# A helical minibinder on the surface of GroES

The starting design was a 94-residue minibinder modelled against GroES, the bacterial co-chaperonin.

Target sequence: MKFSPLHDRILVKPVDAETKTKGGIIIPDTAQEKPMQADVVAVGKGRRLEDGRLVPIGVKVGDRILYGKWSGTEVKLAGVDHVILKEEDLFGVVG

Starting binder: SYLSLEEAIRELKRIVAIGAKDAAEARRLFRRIVDEQLGHFSPEEIERIMEEIHKAFQKNERFDDSEEAEAFALFHKEVFRRLIKLARRLRRQQ

Predicted starting complex, target first:
């Protein structure tokens, strides 16, 4: 796979729903934007500040993250479903 | 009177497409349709709307760094925040 996200973009691979529910994770009722889990596959170089500095992405390849169901753009790479997210779309890193 | 579910989805998809180039206009149109048309749908119908609108946002996604792209991203977040709130309110009324 040769996709390299630009800027503050992050390429992730969603985790199967069966895997997500098997761990007994409690999802709050406020998650009507249902949280999704994914593994980070690639990260962009970071966000450019107004003064020109580059702030690196705060996650790394291999991290498991949570993001919002309605966030991001779905893409298929080499037949496998992925999502392109902005760093700001992440709720956090799982554990 | 009120739009059908399919008519509302069609209109909302049109509004999303406008938002890719003119987020301010799309926001105004979106607020009007929410205020005038969406309150009579069931929570399940609002979730159906969210699914269809999500596809529209993906179709119109912009990956450049323009001001229009940034405004579209903010519009995207506002749309779902408001639809989620509406669905939650409608469920409490059941």
């Amino acid at each position: 796979m040769k996709f390299s996200p630009l800027h503050d973009r992050i390429l992730v691979k969603p985790v199967d729903a069966e895997t997500k529910t098997k761990g007994g994770i409690i999802i709050p009722d406020t998650a009507q934007e249902k949280p999704m889990q994914a593994d980070v596959v690639a990260v962009g170089k970071g966000r450019r500040l107004e003064d020109g500095r580059l702030v690196p992405i705060g996650v790394k390849v291999g991290d498991r993250i949570l993001y919002g169901k309605w966030s991001g753009t779905e893409v298929k790479l080499a037949g496998v479903d992925h999502v392109i997210l902005k760093e700001e779309d992440l709720f956090g890193v799982v554990g | 009177s009120y739009l059908s579910l399919e008519e509302a989805i069609r209109e909302l998809k049109r509004i999303v497409a406008i938002g890719a180039k003119d987020a301010a206009e799309a926001r105004r149109l979106f607020r009007r349709i929410v205020d005038e048309q969406l309150g009579h749908f069931s929570p399940e119908e609002i979730e159906r709307i969210m699914e269809e609108i999500h596809k529209a946002f993906q179709k119109n996604e912009r990956f450049d760094d323009s001001e229009e792209a940034e405004a579209f991203a903010l519009f995207h977040k506002e749309v779902f925040r408001r639809l989620i709130k509406l669905a939650r309110r409608l469920r409490r009324q059941q």

Every structure and outcome here was computed, and none has been tested experimentally.

The binder faced GroES with helices 3 and 4 and the loop between them. Its M50, E51, H54 and F80 gathered around target W70, whose backbone was hydrogen bonded to binder H54 and H76. Binder Q58 lay against target T73 and E74, while in the loop F63 met target T73 and I84, and D65 met target H7. On helix 4, E70 and K77 formed salt bridges with target K86 and E88 respectively, and the binder's own I84 rested on target Q32 and E33.

## The binder loop and its flanking helices

The first design changed E to A at position 61 and was predicted to diminish binding sharply. This loop glutamate had only grazed target R9 and T73, yet with alanine the binder could not be placed reliably. Such light contacts did not explain so large a loss.

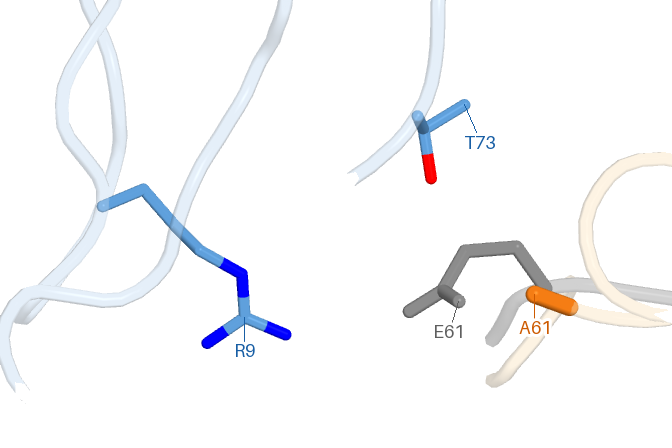
E to A at position 61 near target R9 and T73, with the old side chain gray, the new one orange and target residues blue. These views use one predicted model apiece and draw its polar contacts as dashes; the text counts only contacts that most of the models share.

With E to S at position 61 and F to G at position 80, the modelled interaction got much weaker. No dependable pose emerged. Glycine removed the ring that had lain against target W70 and may have loosened helix 4, but its effect could not be separated from that of the loop substitution.

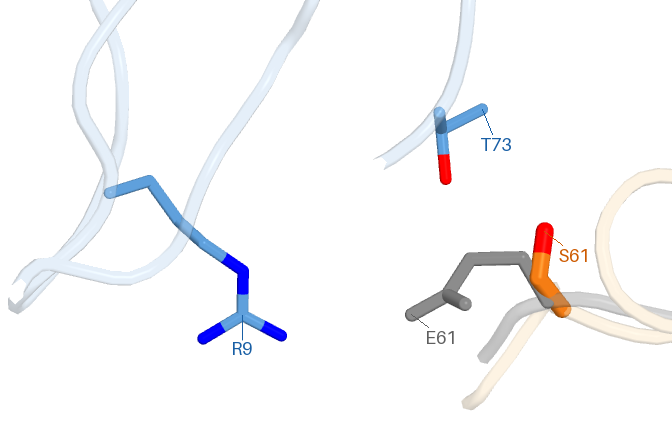
E to S at position 61, shown with target R9 and T73.

Changing A to D at position 73 left predicted binding about the same. The alanine, on helix 4, had no lasting contact with GroES, and the aspartate put a negative charge near target E88. Any repulsion apparently cost little, and the starting sequence remained the working design.

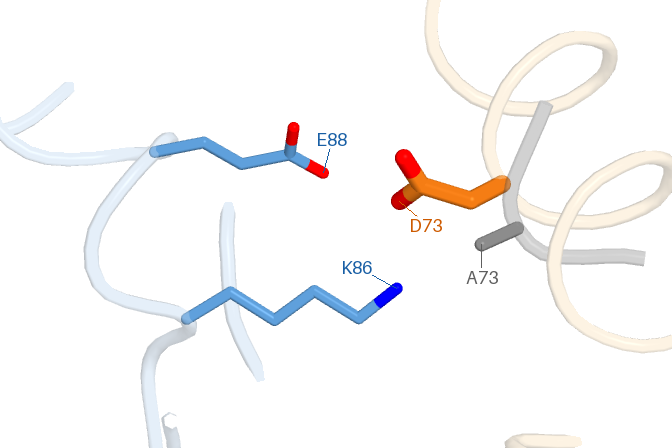
A to D at position 73, beside target K86 and E88.

A design combining E to Y at position 47, Q to K at position 58 and F to M at position 63 was predicted to destabilize the complex severely. Binder E47 had only brushed target K69, whereas Q58 and F63 had covered the strand around target T73. Disturbing that cover was a plausible cause, but the design had no trustworthy pose to inspect.

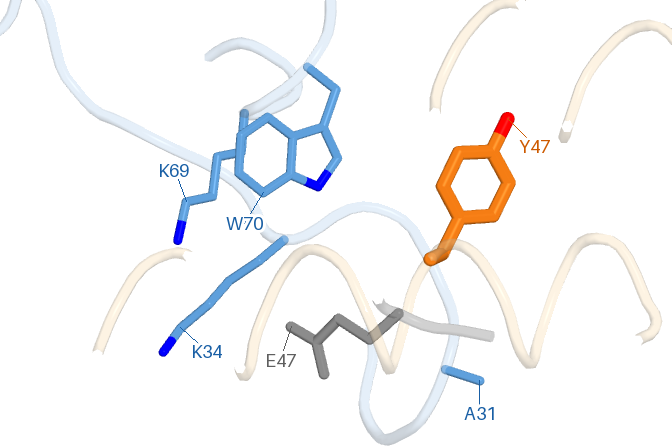
E to Y at position 47, with target A31, K34, K69 and W70.

## Helix 3 along target W70 to E74

Substituting H to K at position 54 made little difference to the modelled interaction. Lysine still leaned on target W70, moved the hydrogen bond from the backbone of W70 to that of K69, and formed a salt bridge with target E74. Elsewhere, binder E61 and K77 gained packing while binder I84 left target Q32. The substitution was not kept.

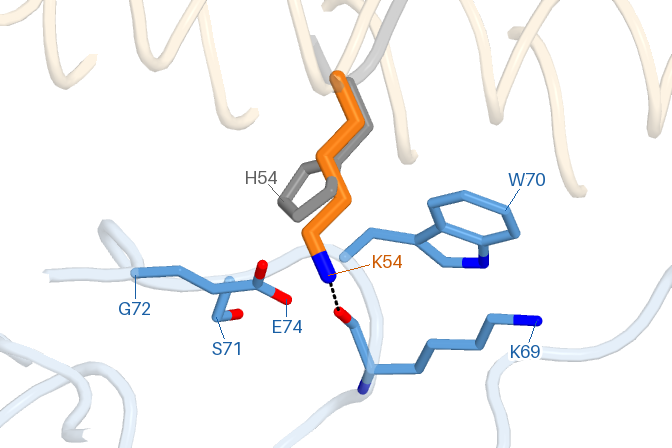
H to K at position 54, among target K69, W70, G72 and E74.

Together, Q to N at position 58 and A to D at position 73 were predicted to boost binding. Asparagine, one carbon shorter, preserved the packing against target T73 and E74 and added a hydrogen bond to the E74 backbone. Binder H54 now also reached target G72 and E74, and binder E61 paired with target R9. Since D73 still sat near the like charge of target E88 and had been neutral alone, asparagine was the likelier contributor. Both substitutions entered the working design.

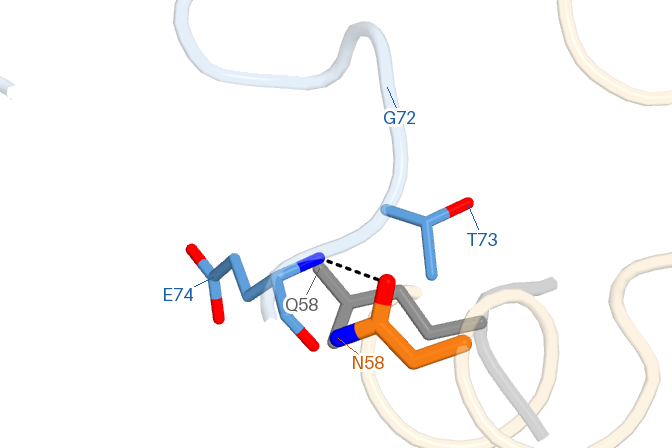
Q to N at position 58, alongside target G72, T73 and E74.

The modelled interaction became far weaker with M to F at position 50 and N to H at position 58. Rings replaced both the flexible methionine against target W70 and the small amide bonded to target E74. Either might have crowded the interface, though the binder's placement was too uncertain to tell.

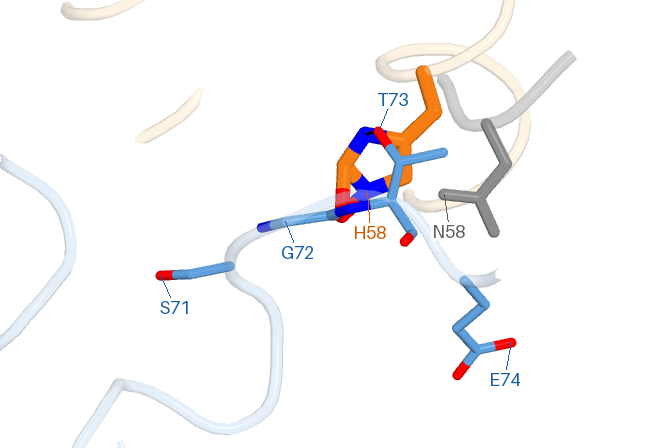
N to H at position 58, with target S71 through E74.

On its own, N to L at position 58 was predicted to diminish binding greatly, and it left no credible pose. Leucine is close to asparagine in size, but its side chain cannot hydrogen bond to the backbone of target E74. This suggested that the site needed polar chemistry as well as a suitable shape.

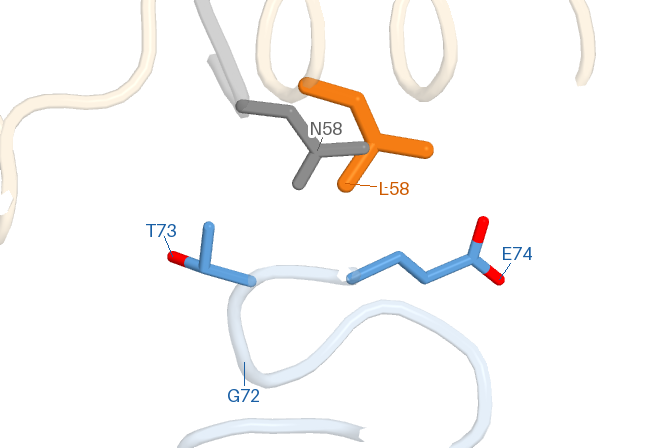
N to L at position 58, near target G72, T73 and E74.

The next design carried E to Q at position 47, N to Q at position 58 and F to Q at position 63, and was predicted to destabilize the complex heavily. No reliable arrangement was found. Binder E47 had lacked a steady partner, so the likelier causes were the return to glutamine at 58 and the loss of the ring against target T73 and I84.

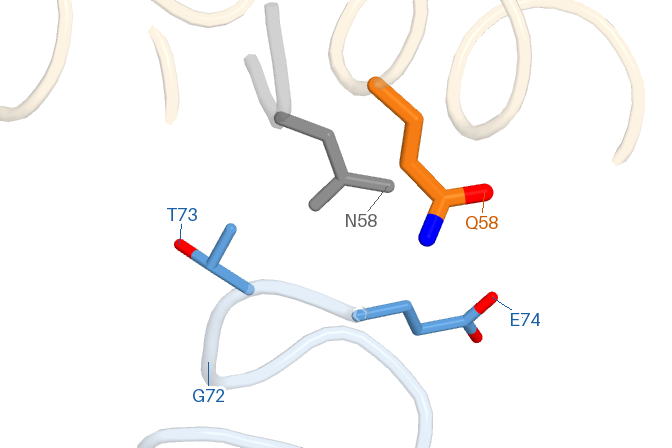
N to Q at position 58, shown with target G72, T73 and E74.

## Helix 4 and the rim of the interface

Predicted binding held roughly level after D to H at position 64 and R to A at position 88. Binder D64 had skimmed target R9 and binder R88 had rested on target A31, and neither replacement kept a regular contact. The salt bridge from binder E61 to target R9 also disappeared. These contacts seemed dispensable, and the working design stayed as it was.

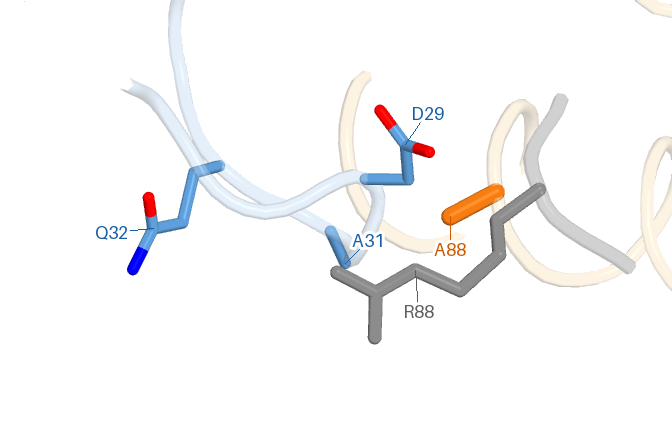
R to A at position 88, with target D29, A31 and Q32.

With L to R at position 74, the modelled interaction was essentially unchanged. Neither side chain engaged GroES from this spot on helix 4, which probably explained the tolerance. Binder D65 lost a hydrogen bond to target H7 at no evident cost, and the arginine was not carried forward.

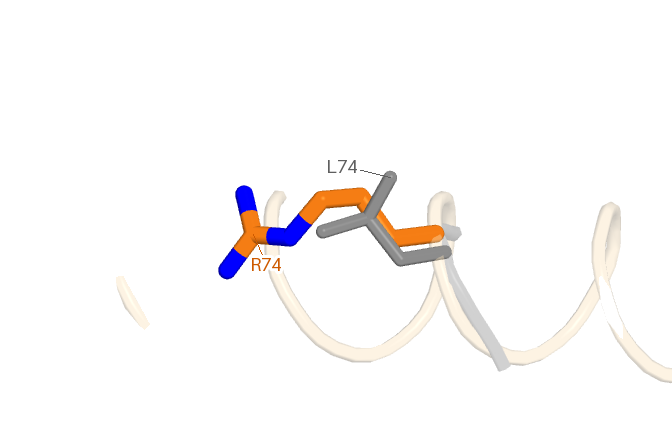
L to R at position 74, with no target residue close enough to be drawn.

## Around target W70 and the charged patch

The substitution H to K at position 54, now in a design containing N58 and D73, was predicted to stabilize the complex. Like histidine, lysine lay against target W70 and E74 and bonded to the backbone of W70 and G72, but it also reached the backbone of S71. Binder E61 lost its salt bridge to target R9. A flexible amine suits a cluster of backbone carbonyls, and its earlier neutral result suggested that the benefit depended on the surrounding residues. K54 joined the working design.

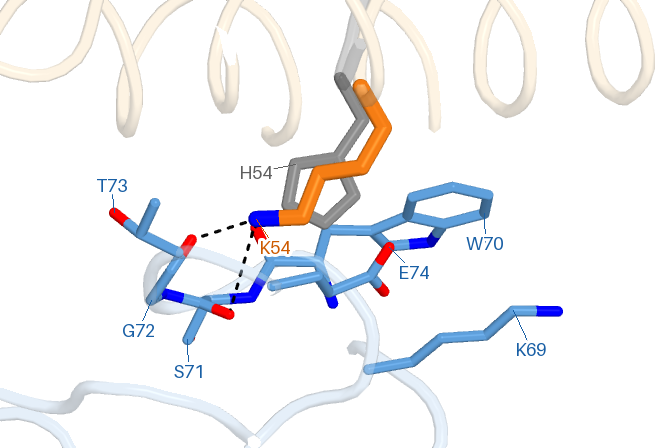
H to K at position 54, along target K69 through E74.

Combining E to L at position 61, D to E at position 73 and K to R at position 77 weakened the modelled interaction. Binder E73 gained salt bridges with target R9 and K86, but L61 could no longer hydrogen bond to target T73. Binder R77 kept the bridges to target E88 and D89 while approaching the positive K86. Binder K54 also lost its bond to target S71, and N58 its packing on target T73. The new charge pairs apparently did not offset these costs.

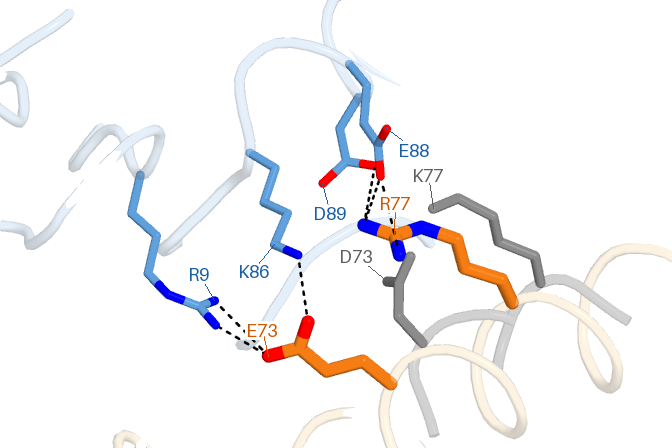
K to R at position 77 and D to E at position 73, with target R9, K86, E88 and D89.

A single substitution, M to W at position 50, was predicted to diminish binding drastically. Methionine had fitted against target W70, and with tryptophan the binder had no well-defined placement. As in the design containing F50, a bulky, rigid ring may have been too much for this space.

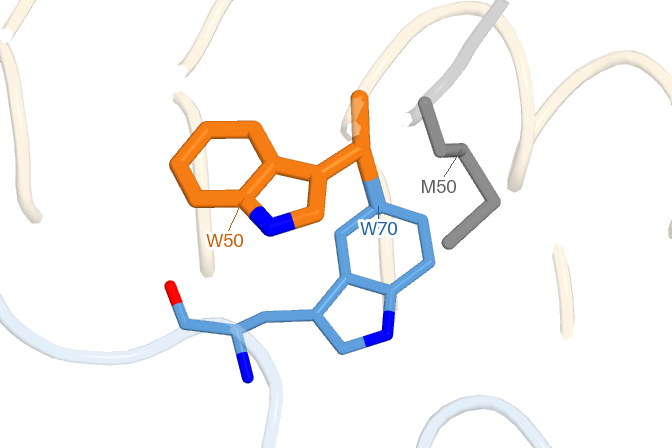
M to W at position 50, next to target W70.

## The target strand at T73 and its surroundings

Pairing N to T at position 58 with F to Q at position 63 made the modelled interaction much weaker. Threonine still touched target T73 but lost asparagine's packing and hydrogen bonds with target E74. Glutamine did not replace the ring's contacts with target T73 and I84, and binder K54 also came away from E74. Both substitutions thinned the contact with this strand, so neither could take the blame alone.

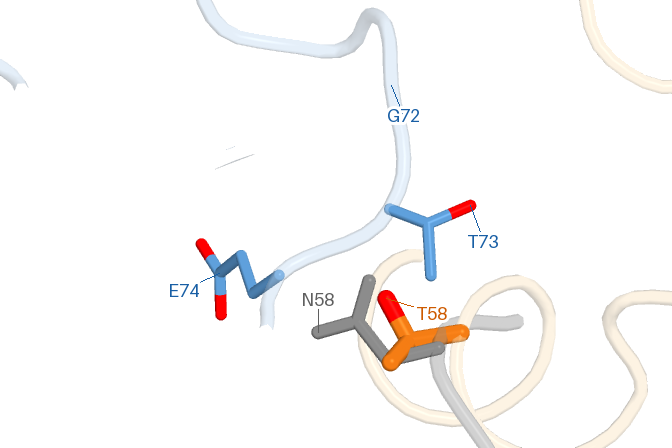
N to T at position 58, beside target G72, T73 and E74.

A design with E to A at position 61, E to Q at position 70 and R to A at position 88 was predicted to boost binding. Binder A61 stayed against target T73 without the hydrogen bond, Q70 was as unengaged as E70 had become, and A88 lightly touched target T30 and A31. Binder D73 gained a salt bridge with target R9 and binder I84 reached target A31, although K54 lost some contacts.

Removing acidic residues may have freed target R9 to pair with D73, but no substitution could be credited individually. Alanine at 61, so costly in the starting design, was tolerated in this setting. All three were carried into the working design.

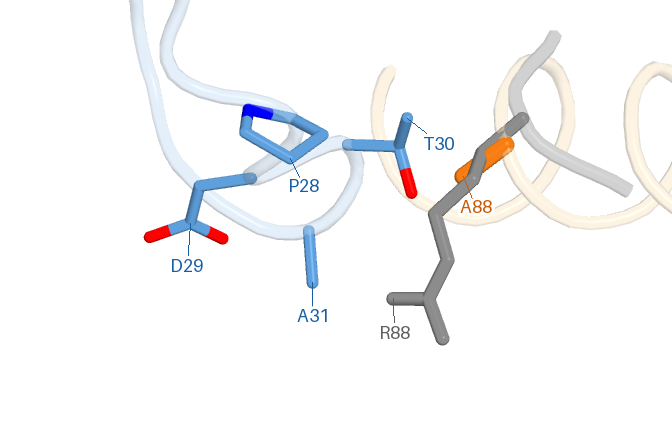
R to A at position 88, near target P28 through A31.

Changing N to Y at position 58 and D to W at position 73 was predicted to destabilize the complex. Tyrosine kept the packing on target T73 and E74 but none of the hydrogen bonds. Tryptophan spread over target K86, E88 and D89 and bonded to D89, giving up the salt bridges to R9 and K86. Binder K54, D65 and K77 also lost polar contacts, while D64 and Q70 gained some. Added bulk seemed a poor exchange for the existing polar network.

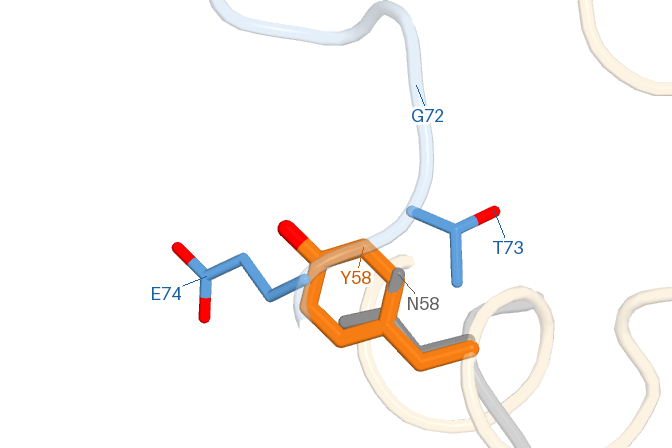
N to Y at position 58, with target G72, T73 and E74.

The modelled interaction got weaker with K to A at position 59, R to A at position 62 and H to R at position 76. Binder K59 and R62 had made little or no contact. R76 retained the bond to the backbone of target W70 and added packing on S71. Meanwhile, target R9 left binder D73 for D64 and D65 in the loop. That exchange may have mattered, but the contacts gave no clear cause.

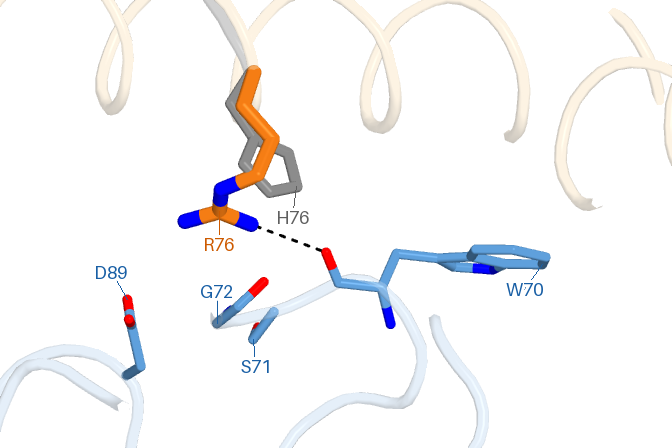
H to R at position 76, among target W70, S71, G72 and D89.

Taken together, K to N at position 54, F to L at position 63 and I to N at position 84 were predicted to diminish binding steeply. Binder N54 stayed on target W70 but bonded to E74 in place of the G72 backbone. L63 lost the packing on target T73 and I84, making only a backbone hydrogen bond to R9. Binder N84 bonded to the backbone of target Q32 but left A31 and W70, and binder D73 lost its bridge to target R9. Reduced nonpolar packing was one plausible explanation.

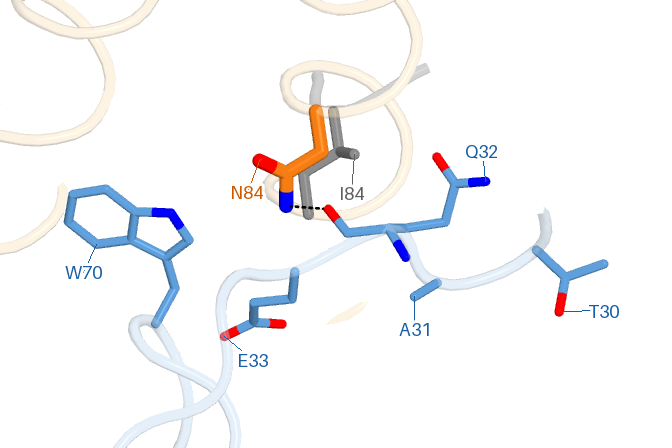
I to N at binder position 84, with target A31, Q32, E33 and W70.

## What GroES wants from a binder

The best design overall was the one that added A61, Q70 and A88 to the earlier K54, N58 and D73. Its modelled interaction was far stronger than that of the starting design, and its interface was predicted with confidence.

Final binder: SYLSLEEAIRELKRIVAIGAKDAAEARRLFRRIVDEQLGHFSPEEIERIMEEIKKAFNKNARFDDSEEAQAFDLFHKEVFRRLIKLAARLRRQQ

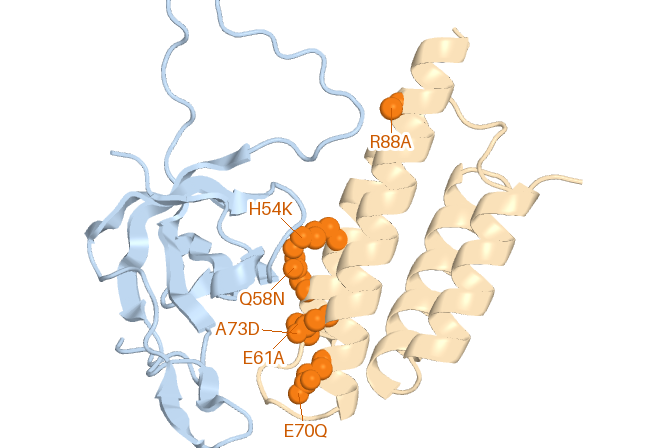
The whole final complex, with the target pale blue, the binder pale orange and side chains that differ from the start as orange spheres.

The predictions favored enclosing target W70 with binder M50, E51, K54, F80 and I84, with a flexible nonpolar chain at 50. They also favored polar side chains that reached the target's backbone: histidine at 76 for W70, lysine at 54 for G72, and especially a compact asparagine at 58 for E74. Phenylalanine at 63 covered target T73 and I84, with binder A61 alongside and D65 on target H7. At the charged patch, the preferred arrangement paired an aspartate at 73 with target R9 and K86, and a lysine at 77 with target E88 and D89.

The predictions argued against aromatic rings at binder position 50 and against replacing N58. Every design that replaced F63 or F80 also fared much worse, though always with other substitutions present. Extra salt bridges did not guarantee stronger predicted binding, and the value of K54 and A61 depended on the rest of the binder, so both were best judged together with their neighbors.